# Mutating a minibinder against a DUF5675 domain-containing protein

A lone phenylalanine is the only aromatic residue at this site on the target, a DUF5675 domain-containing protein. Facing it is a three-helix binder of 69 residues. All structures and binding outcomes here come from computational prediction, not measurement.

Target sequence: MSKIILKTIKQPDCTLGVMTIEGSDFRCFTLELPDKGNASNVSCIPAGTYEYFKRVSNVNGNVIELRNVVGRKYVQVHTGNFTSDILGCILVGKTIADINSDGIPDVTSSGNTMKALLPILDDEGTITIERI

Starting binder: DEEEERRRRRKERIRQEIVEDVLEMMEEEGASEEQRELAREVFGSPDLSRAARLWEVLVKKMAEWLKSR

Backbone model:
Amino acid sequence: MSKIILKTIKQPDCTLGVMTIEGSDFRCFTLELPDKGNASNVSCIPAGTYEYFKRVSNVNGNVIELRNVVGRKYVQVHTGNFTSDILGCILVGKTIADINSDGIPDVTSSGNTMKALLPILDDEGTITIERI
Amino acid sequence: DEEEERRRRRKERIRQEIVEDVLEMMEEEGASEEQRELAREVFGSPDLSRAARLWEVLVKKMAEWLKSR
Repeated sequence: MSKIILKTIKQPDCTLGVMTIEGSDFRCFTLELPDKGNASNVSCIPAGTYEYFKRVSNVNGNVIELRNVVGRKYVQVHTGNFTSDILGCILVGKTIADINSDGIPDVTSSGNTMKALLPILDDEGTITIERI
Repeated sequence: DEEEERRRRRKERIRQEIVEDVLEMMEEEGASEEQRELAREVFGSPDLSRAARLWEVLVKKMAEWLKSR
């Protein structure tokens, strides 16, 4: 089963990180909401190890979804560029930049990053999230 | 006290791993040495006040670079 590793750094207005996969050369940037104590729709989720599974989302297409996140539902890794695009999900990208001029870091090439990520992953596996 | 130091060292190790990956990913995308040096400061600094200020500089420079290529 695939093992995803997400190492992140907390910032006041976002959470930035690097995603890697055990046994693969794949790497990408990630973007999440800031840490607001796991509050629904405004916070990233707690550090820990979660099971994931692949699914097709009506809104986001092909994604992976995390199981058993305390107090949360539909926490996904999916496409998107800005923190305003997510309600506690994890966005992936090739670079970081402020592409909408709001002073908050964004990720770029999110769609292409997901297209590269999904074929590497098994249909089910784990993601381990570190918050520093 | 000993537990707190282990936690601090683990966080520092993770920070350095993040820095190494960030710099390599930026180089693969063609980012300049100036941009990579700034990213080293931003991701490598435990001082959140300084890091937050440098973040604005870094992401603006990255946006300008992306438009120019």

Mutated residues belong to the binder, and the residues they touch belong to the target. Each round modifies the running best, initially the starting binder.

## Round 1: F43V and W55M

Problem. F43 rests against I9 and I96. W55 hydrogen-bonds to Q11 and touches L16, I96 and P105. Tag the variant's predicted binding: better, worse or tie.

Solution. Far worse, with no reliable placement on the target. Shrinking both aromatics probably removes important packing, though their effects cannot be separated.

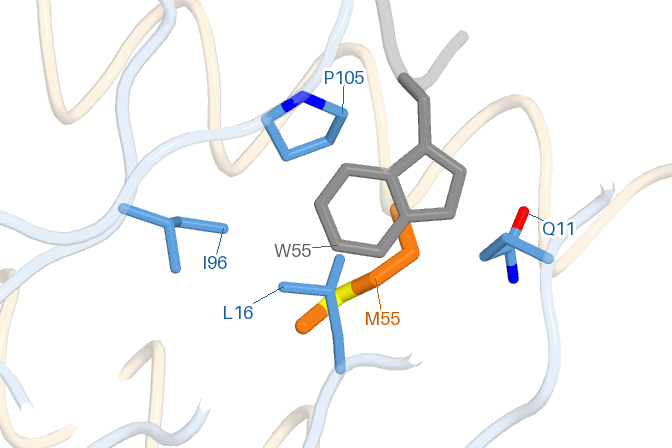
W55M near target Q11, L16, I96 and P105, with the old side chain gray, the new one orange and target residues blue. Here and below, any dashes link polar atoms that lie close in one sampled model; some don't hold up in repeat predictions, and the text doesn't count them.

## Round 2: V59Y

Problem. V59 touches A97, D98 and P105, sharing a backbone hydrogen bond with D98. Do you expect V59Y to hold the target more firmly than the running best does?

Solution. No, about as firmly in the prediction. Y59 adds L16 and I96, but binder F43 and W55 lose I96, perhaps cancelling the gain.

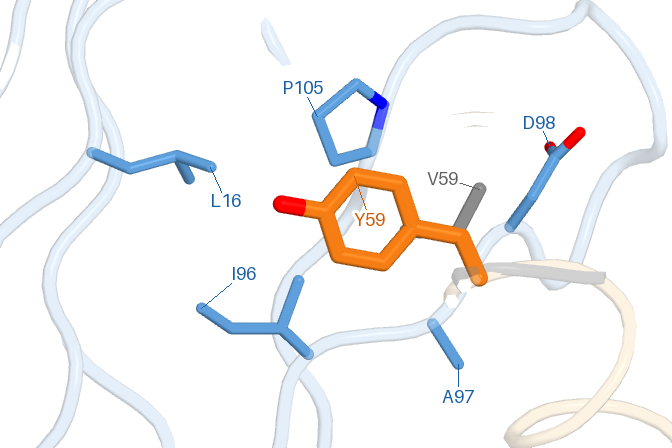
V59Y near target L16, I96, A97, D98 and P105.

## Round 3: L48P and V59L

Problem. L48 grazes K10, while V59 meets A97, D98 and P105. Is this pair a predicted binding upgrade?

Solution. Yes, and both mutations carry forward. L59 keeps valine's contacts and adds I96, while P48 grazes Q11. Extra nonpolar packing may help, but neither mutation is tested alone.

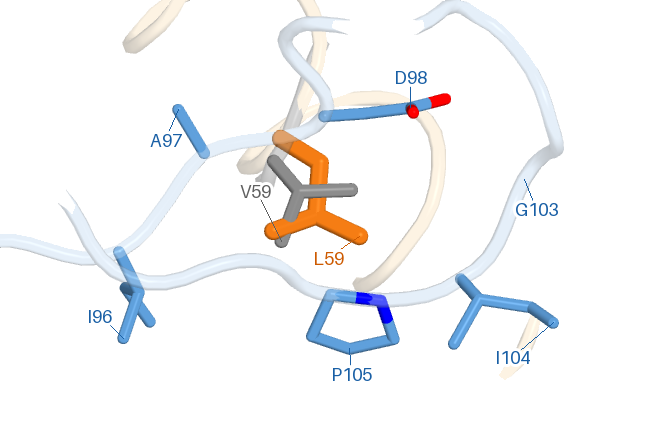
V59L near target I96, A97, D98 and P105.

## Round 4: I18A and L58K

Problem. I18, in helix 1, lies across strand residues K7, T8 and I9. L58, in helix 3, brushes I96. Is predicted binding better, worse or tied?

Solution. Far worse, without a dependable docked structure. Alanine may leave a gap, or lysine may bring charge too near nonpolar I96.

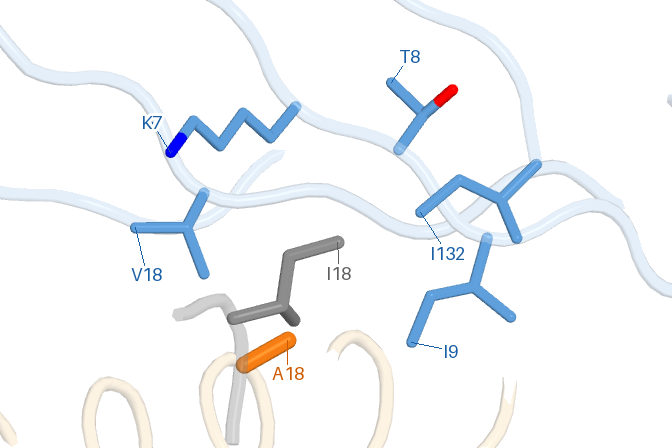
I18A near target K7, T8 and I9.

## Round 5: L66E

Problem. L66, late in helix 3, only skims T95, A97, I99 and T108. Would you expect a firmer hold with L66E?

Solution. Yes, the predicted hold is firmer, and L66E joins the running best. E66 hydrogen-bonds to T95 and T108, although binder W55 loses P105. A carboxylate plausibly suits these threonine hydroxyls, with which leucine cannot bond.

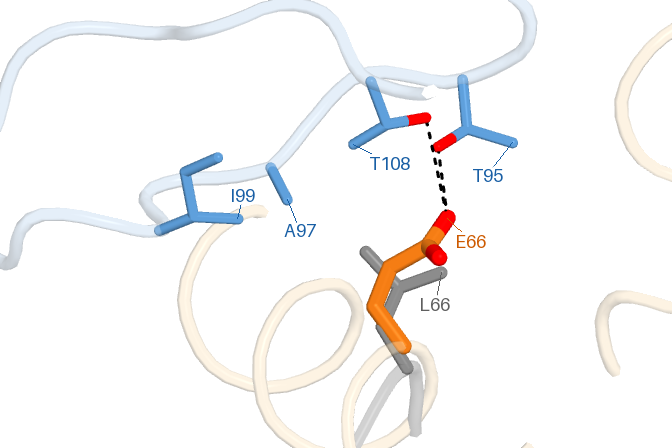
L66E near target T95, A97, I99 and T108.

## Round 6: E66N

Problem. E66 hydrogen-bonds to T95 and T108. Is E66N an upgrade for predicted binding?

Solution. No, it's a downgrade. N66 loses both bonds, although binder W55 gains a Q11 hydrogen bond and P105 contact. Asparagine is polar but probably too short here.

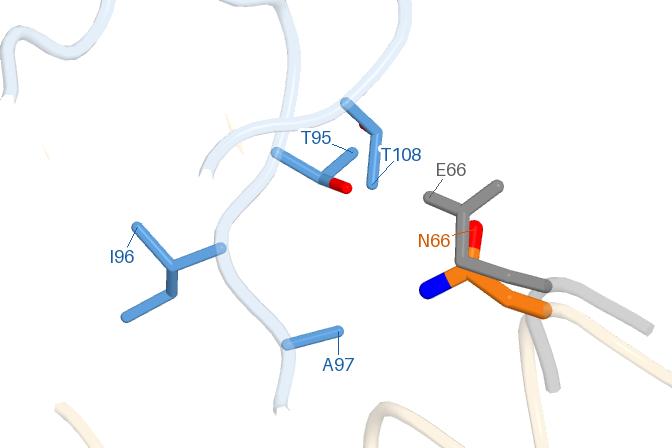
E66N near target T95, I96, A97 and T108.

## Round 7: A63E

Problem. A63, in helix 3, lightly touches A97 and D98. Tag the prediction for A63E: better, worse or tie.

Solution. Worse. E63 hydrogen-bonds to S101 but sits beside the likewise negative D98, and binder L59 loses its backbone bond to D98. Repulsion likely outweighs the new contact.

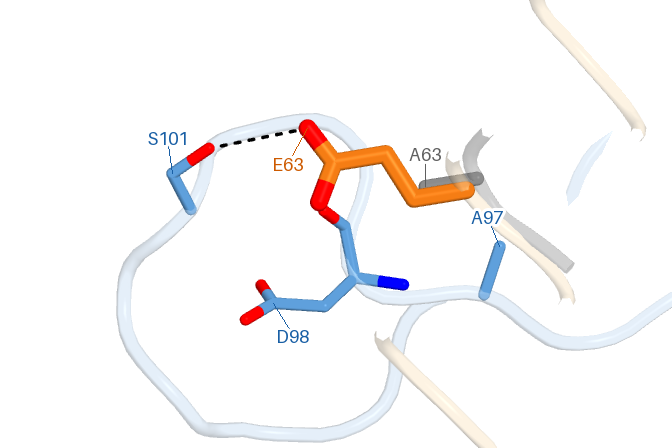
A63E near target A97, D98 and S101.

## Round 8: W55H

Problem. W55, in helix 3, now rests against Q11, L16 and I96. Do you think W55H gives a firmer modelled hold?

Solution. No, a far weaker one. H55 hydrogen-bonds to Q11 and touches P105 but leaves L16 and I96. The smaller ring apparently surrenders packing without enough compensation.

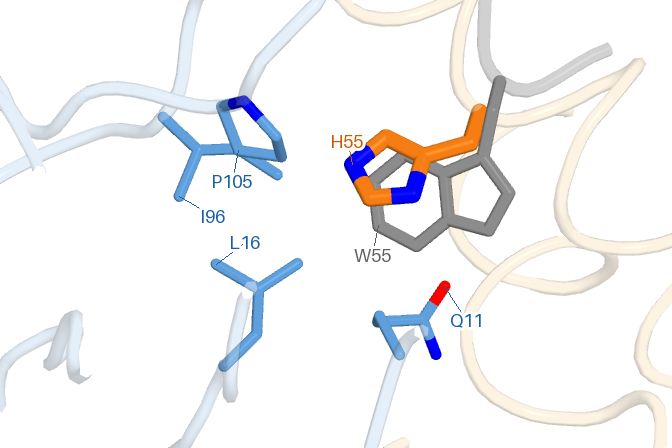
W55H near target Q11, L16, I96 and P105.

## Round 9: W55R

Problem. The running best still has W55 against Q11, L16 and I96. Is W55R a predicted upgrade?

Solution. Yes, and it is kept. R55 forms a salt bridge with D13, hydrogen-bonds to Q11 and the G103 backbone, and touches P105. Elsewhere, binder M26 gains F29 and binder M62 gains T95. Arginine also leaves L16 and I96, but its length and charge seem to compensate by engaging loop partners that histidine misses.

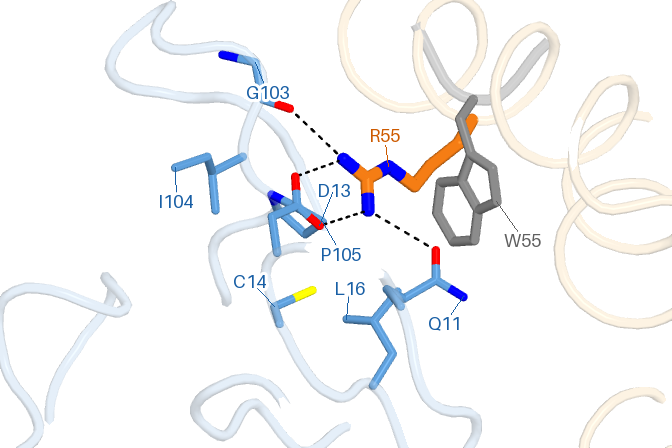
W55R near target Q11, D13, G103 and P105.

## Round 10: R15G and V22K

Problem. In helix 1, R15 leans on I132 and V22 on F29. Is the variant predicted to be better, worse or tied?

Solution. Far worse, and no trustworthy complex emerges. Glycine may loosen the helix, and lysine may bury a charge against F29. Either could be responsible.

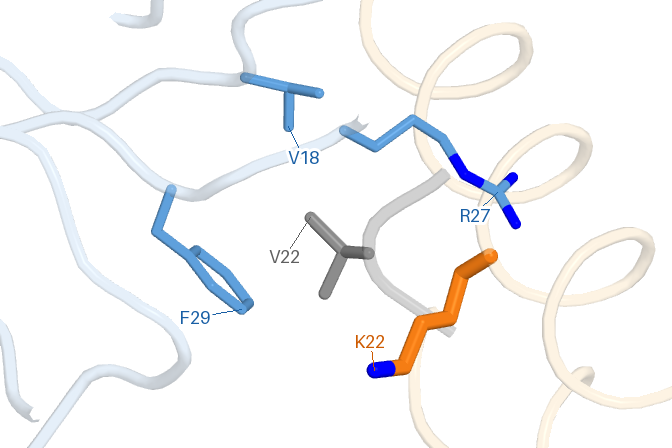
V22K near target V18, R27 and F29.

## Round 11: I18H

Problem. I18 covers K7, T8 and I9. In your view, does I18H strengthen predicted binding?

Solution. No, predicted binding is much weaker, and the binder's position is uncertain. A flat, polar ring probably cannot reproduce isoleucine's fit against the strand.

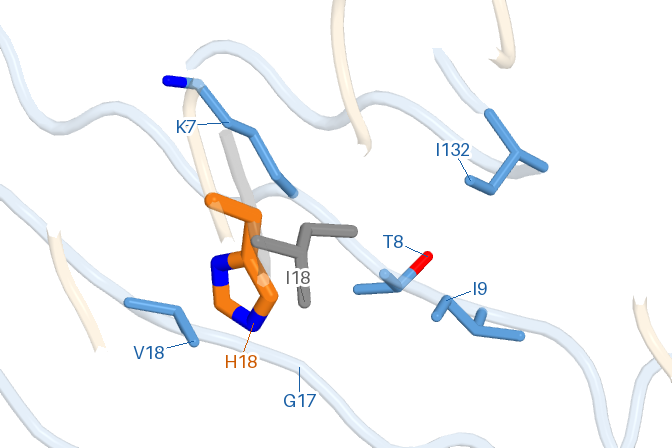
I18H near target K7, T8 and I9.

## Round 12: R10L

Problem. R10, in helix 1, forms a salt bridge with E130. Is R10L a computed upgrade?

Solution. No, it's a sideways move, so R10 stays. L10 makes no lasting target contact, suggesting that the bridge contributes little, as is common for water-exposed ion pairs.

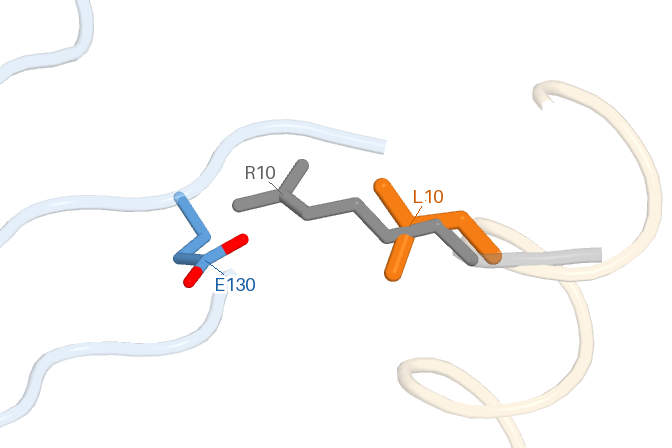
R10L near target E130.

## Round 13: E29L and R69K

Problem. E29, in helix 1, touches K94 and T95, while terminal R69 grazes T95. Tag the prediction: better, worse or tie.

Solution. Worse. L29 keeps only K94, and K69 has no stable partner. Binder I18 trades I9 for I132, and binder M26 loses F29. Removing an acid near K94 may hurt, but neither mutation is isolated.

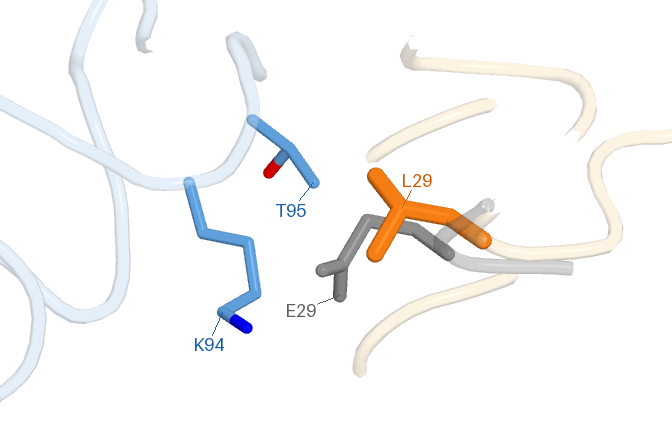
E29L near target K94 and T95.

## Round 14: V22R

Problem. V22 sits against the F29 ring. Would you expect V22R to grip more firmly?

Solution. No, it is predicted to grip far less firmly, with no convincing bound arrangement. Like the earlier lysine variant, this suggests that a long, charged side chain fits this nonpolar spot poorly.

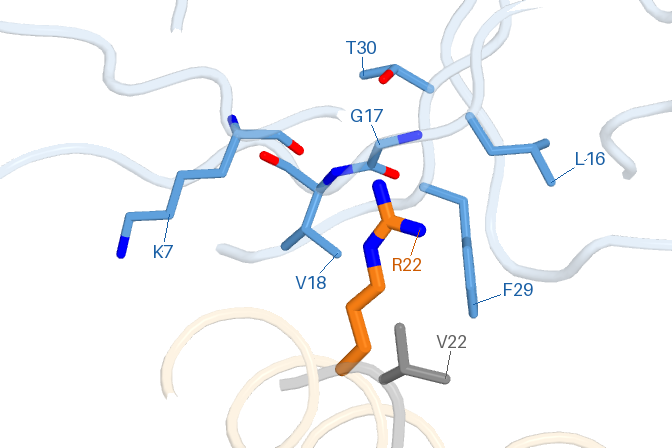
V22R near target L16, V18 and F29.

## Round 15: R15S and E24D

Problem. R15 touches I132, and E24, also in helix 1, forms a salt bridge with R27. Is the pair a predicted upgrade?

Solution. No, it's a large downgrade, leaving the docking unresolved. Serine may lose packing, and aspartate may fall short of R27. Both variants replacing R15 fare badly, but each carries another mutation.

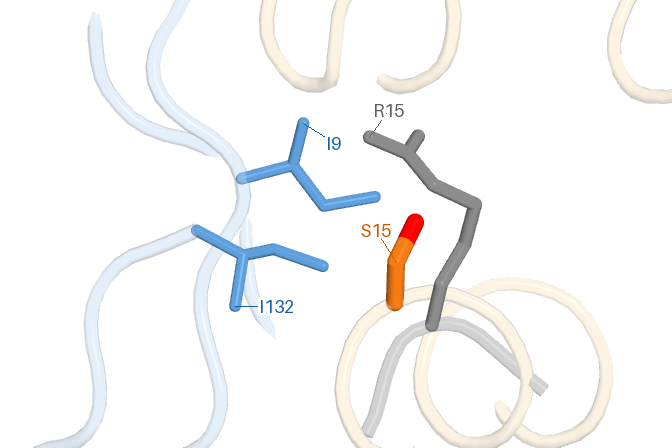
R15S near target I9 and I132.

## Round 16: L59K and E66T

Problem. L59 contacts I96, A97, D98 and P105. E66 hydrogen-bonds to T95 and touches T108. Is predicted binding better, worse or tied?

Solution. Far worse, and the binder shifts. K59 bonds to the G103 backbone and still touches D98, but loses leucine's other packing and backbone bond. T66 merely brushes T95. Losses at either position could explain the drop.

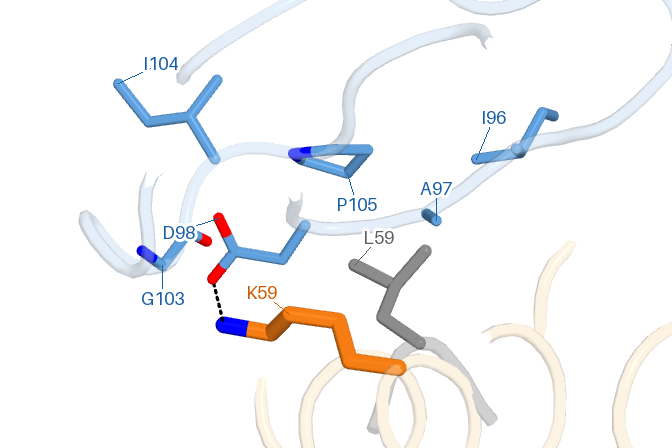
L59K near target I96, A97, D98, G103 and P105.

## The overall best: L48P, W55R, V59L and L66E

The round 9 design finishes best and is predicted to bind far better than the start, with a confidently modelled interface.

Final binder: DEEEERRRRRKERIRQEIVEDVLEMMEEEGASEEQRELAREVFGSPDPSRAARLREVLLKKMAEWEKSR

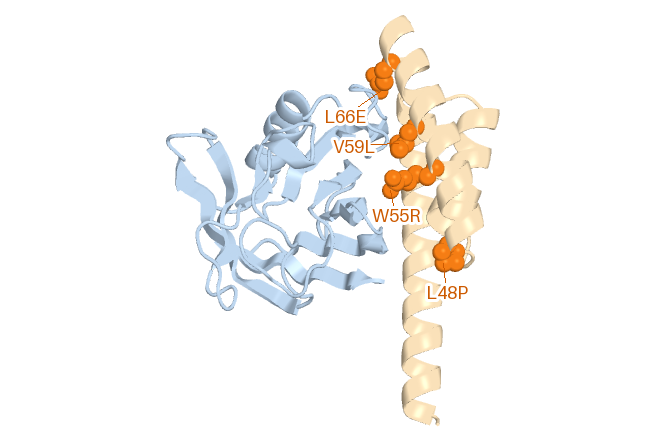
The final complex, with the target pale blue, the binder pale orange and side chains that differ from the start as orange spheres.

## What this target wants

In binder helix 1, the predictions favor nonpolar side chains: I18 against target K7 to I9, and compact V22 against target F29. Binder M25 and M26 also meet that ring, while binder D21, E24 and E28 pair with target R27, though their individual contributions are untested. Binder R15 and F43 seem worth keeping, on evidence from paired mutations only, whereas R10 appears replaceable.

In helix 3, the predictions favor long, positive R55 reaching target D13, and E66 reaching target T95 and T108. Position 59 appears to suit a hydrophobic side chain beside target I96 and P105.

They disfavor histidine at binder position 18 or 55, a long positive side chain at 22, an acid at 63 beside target D98, and a shorter polar residue at 66.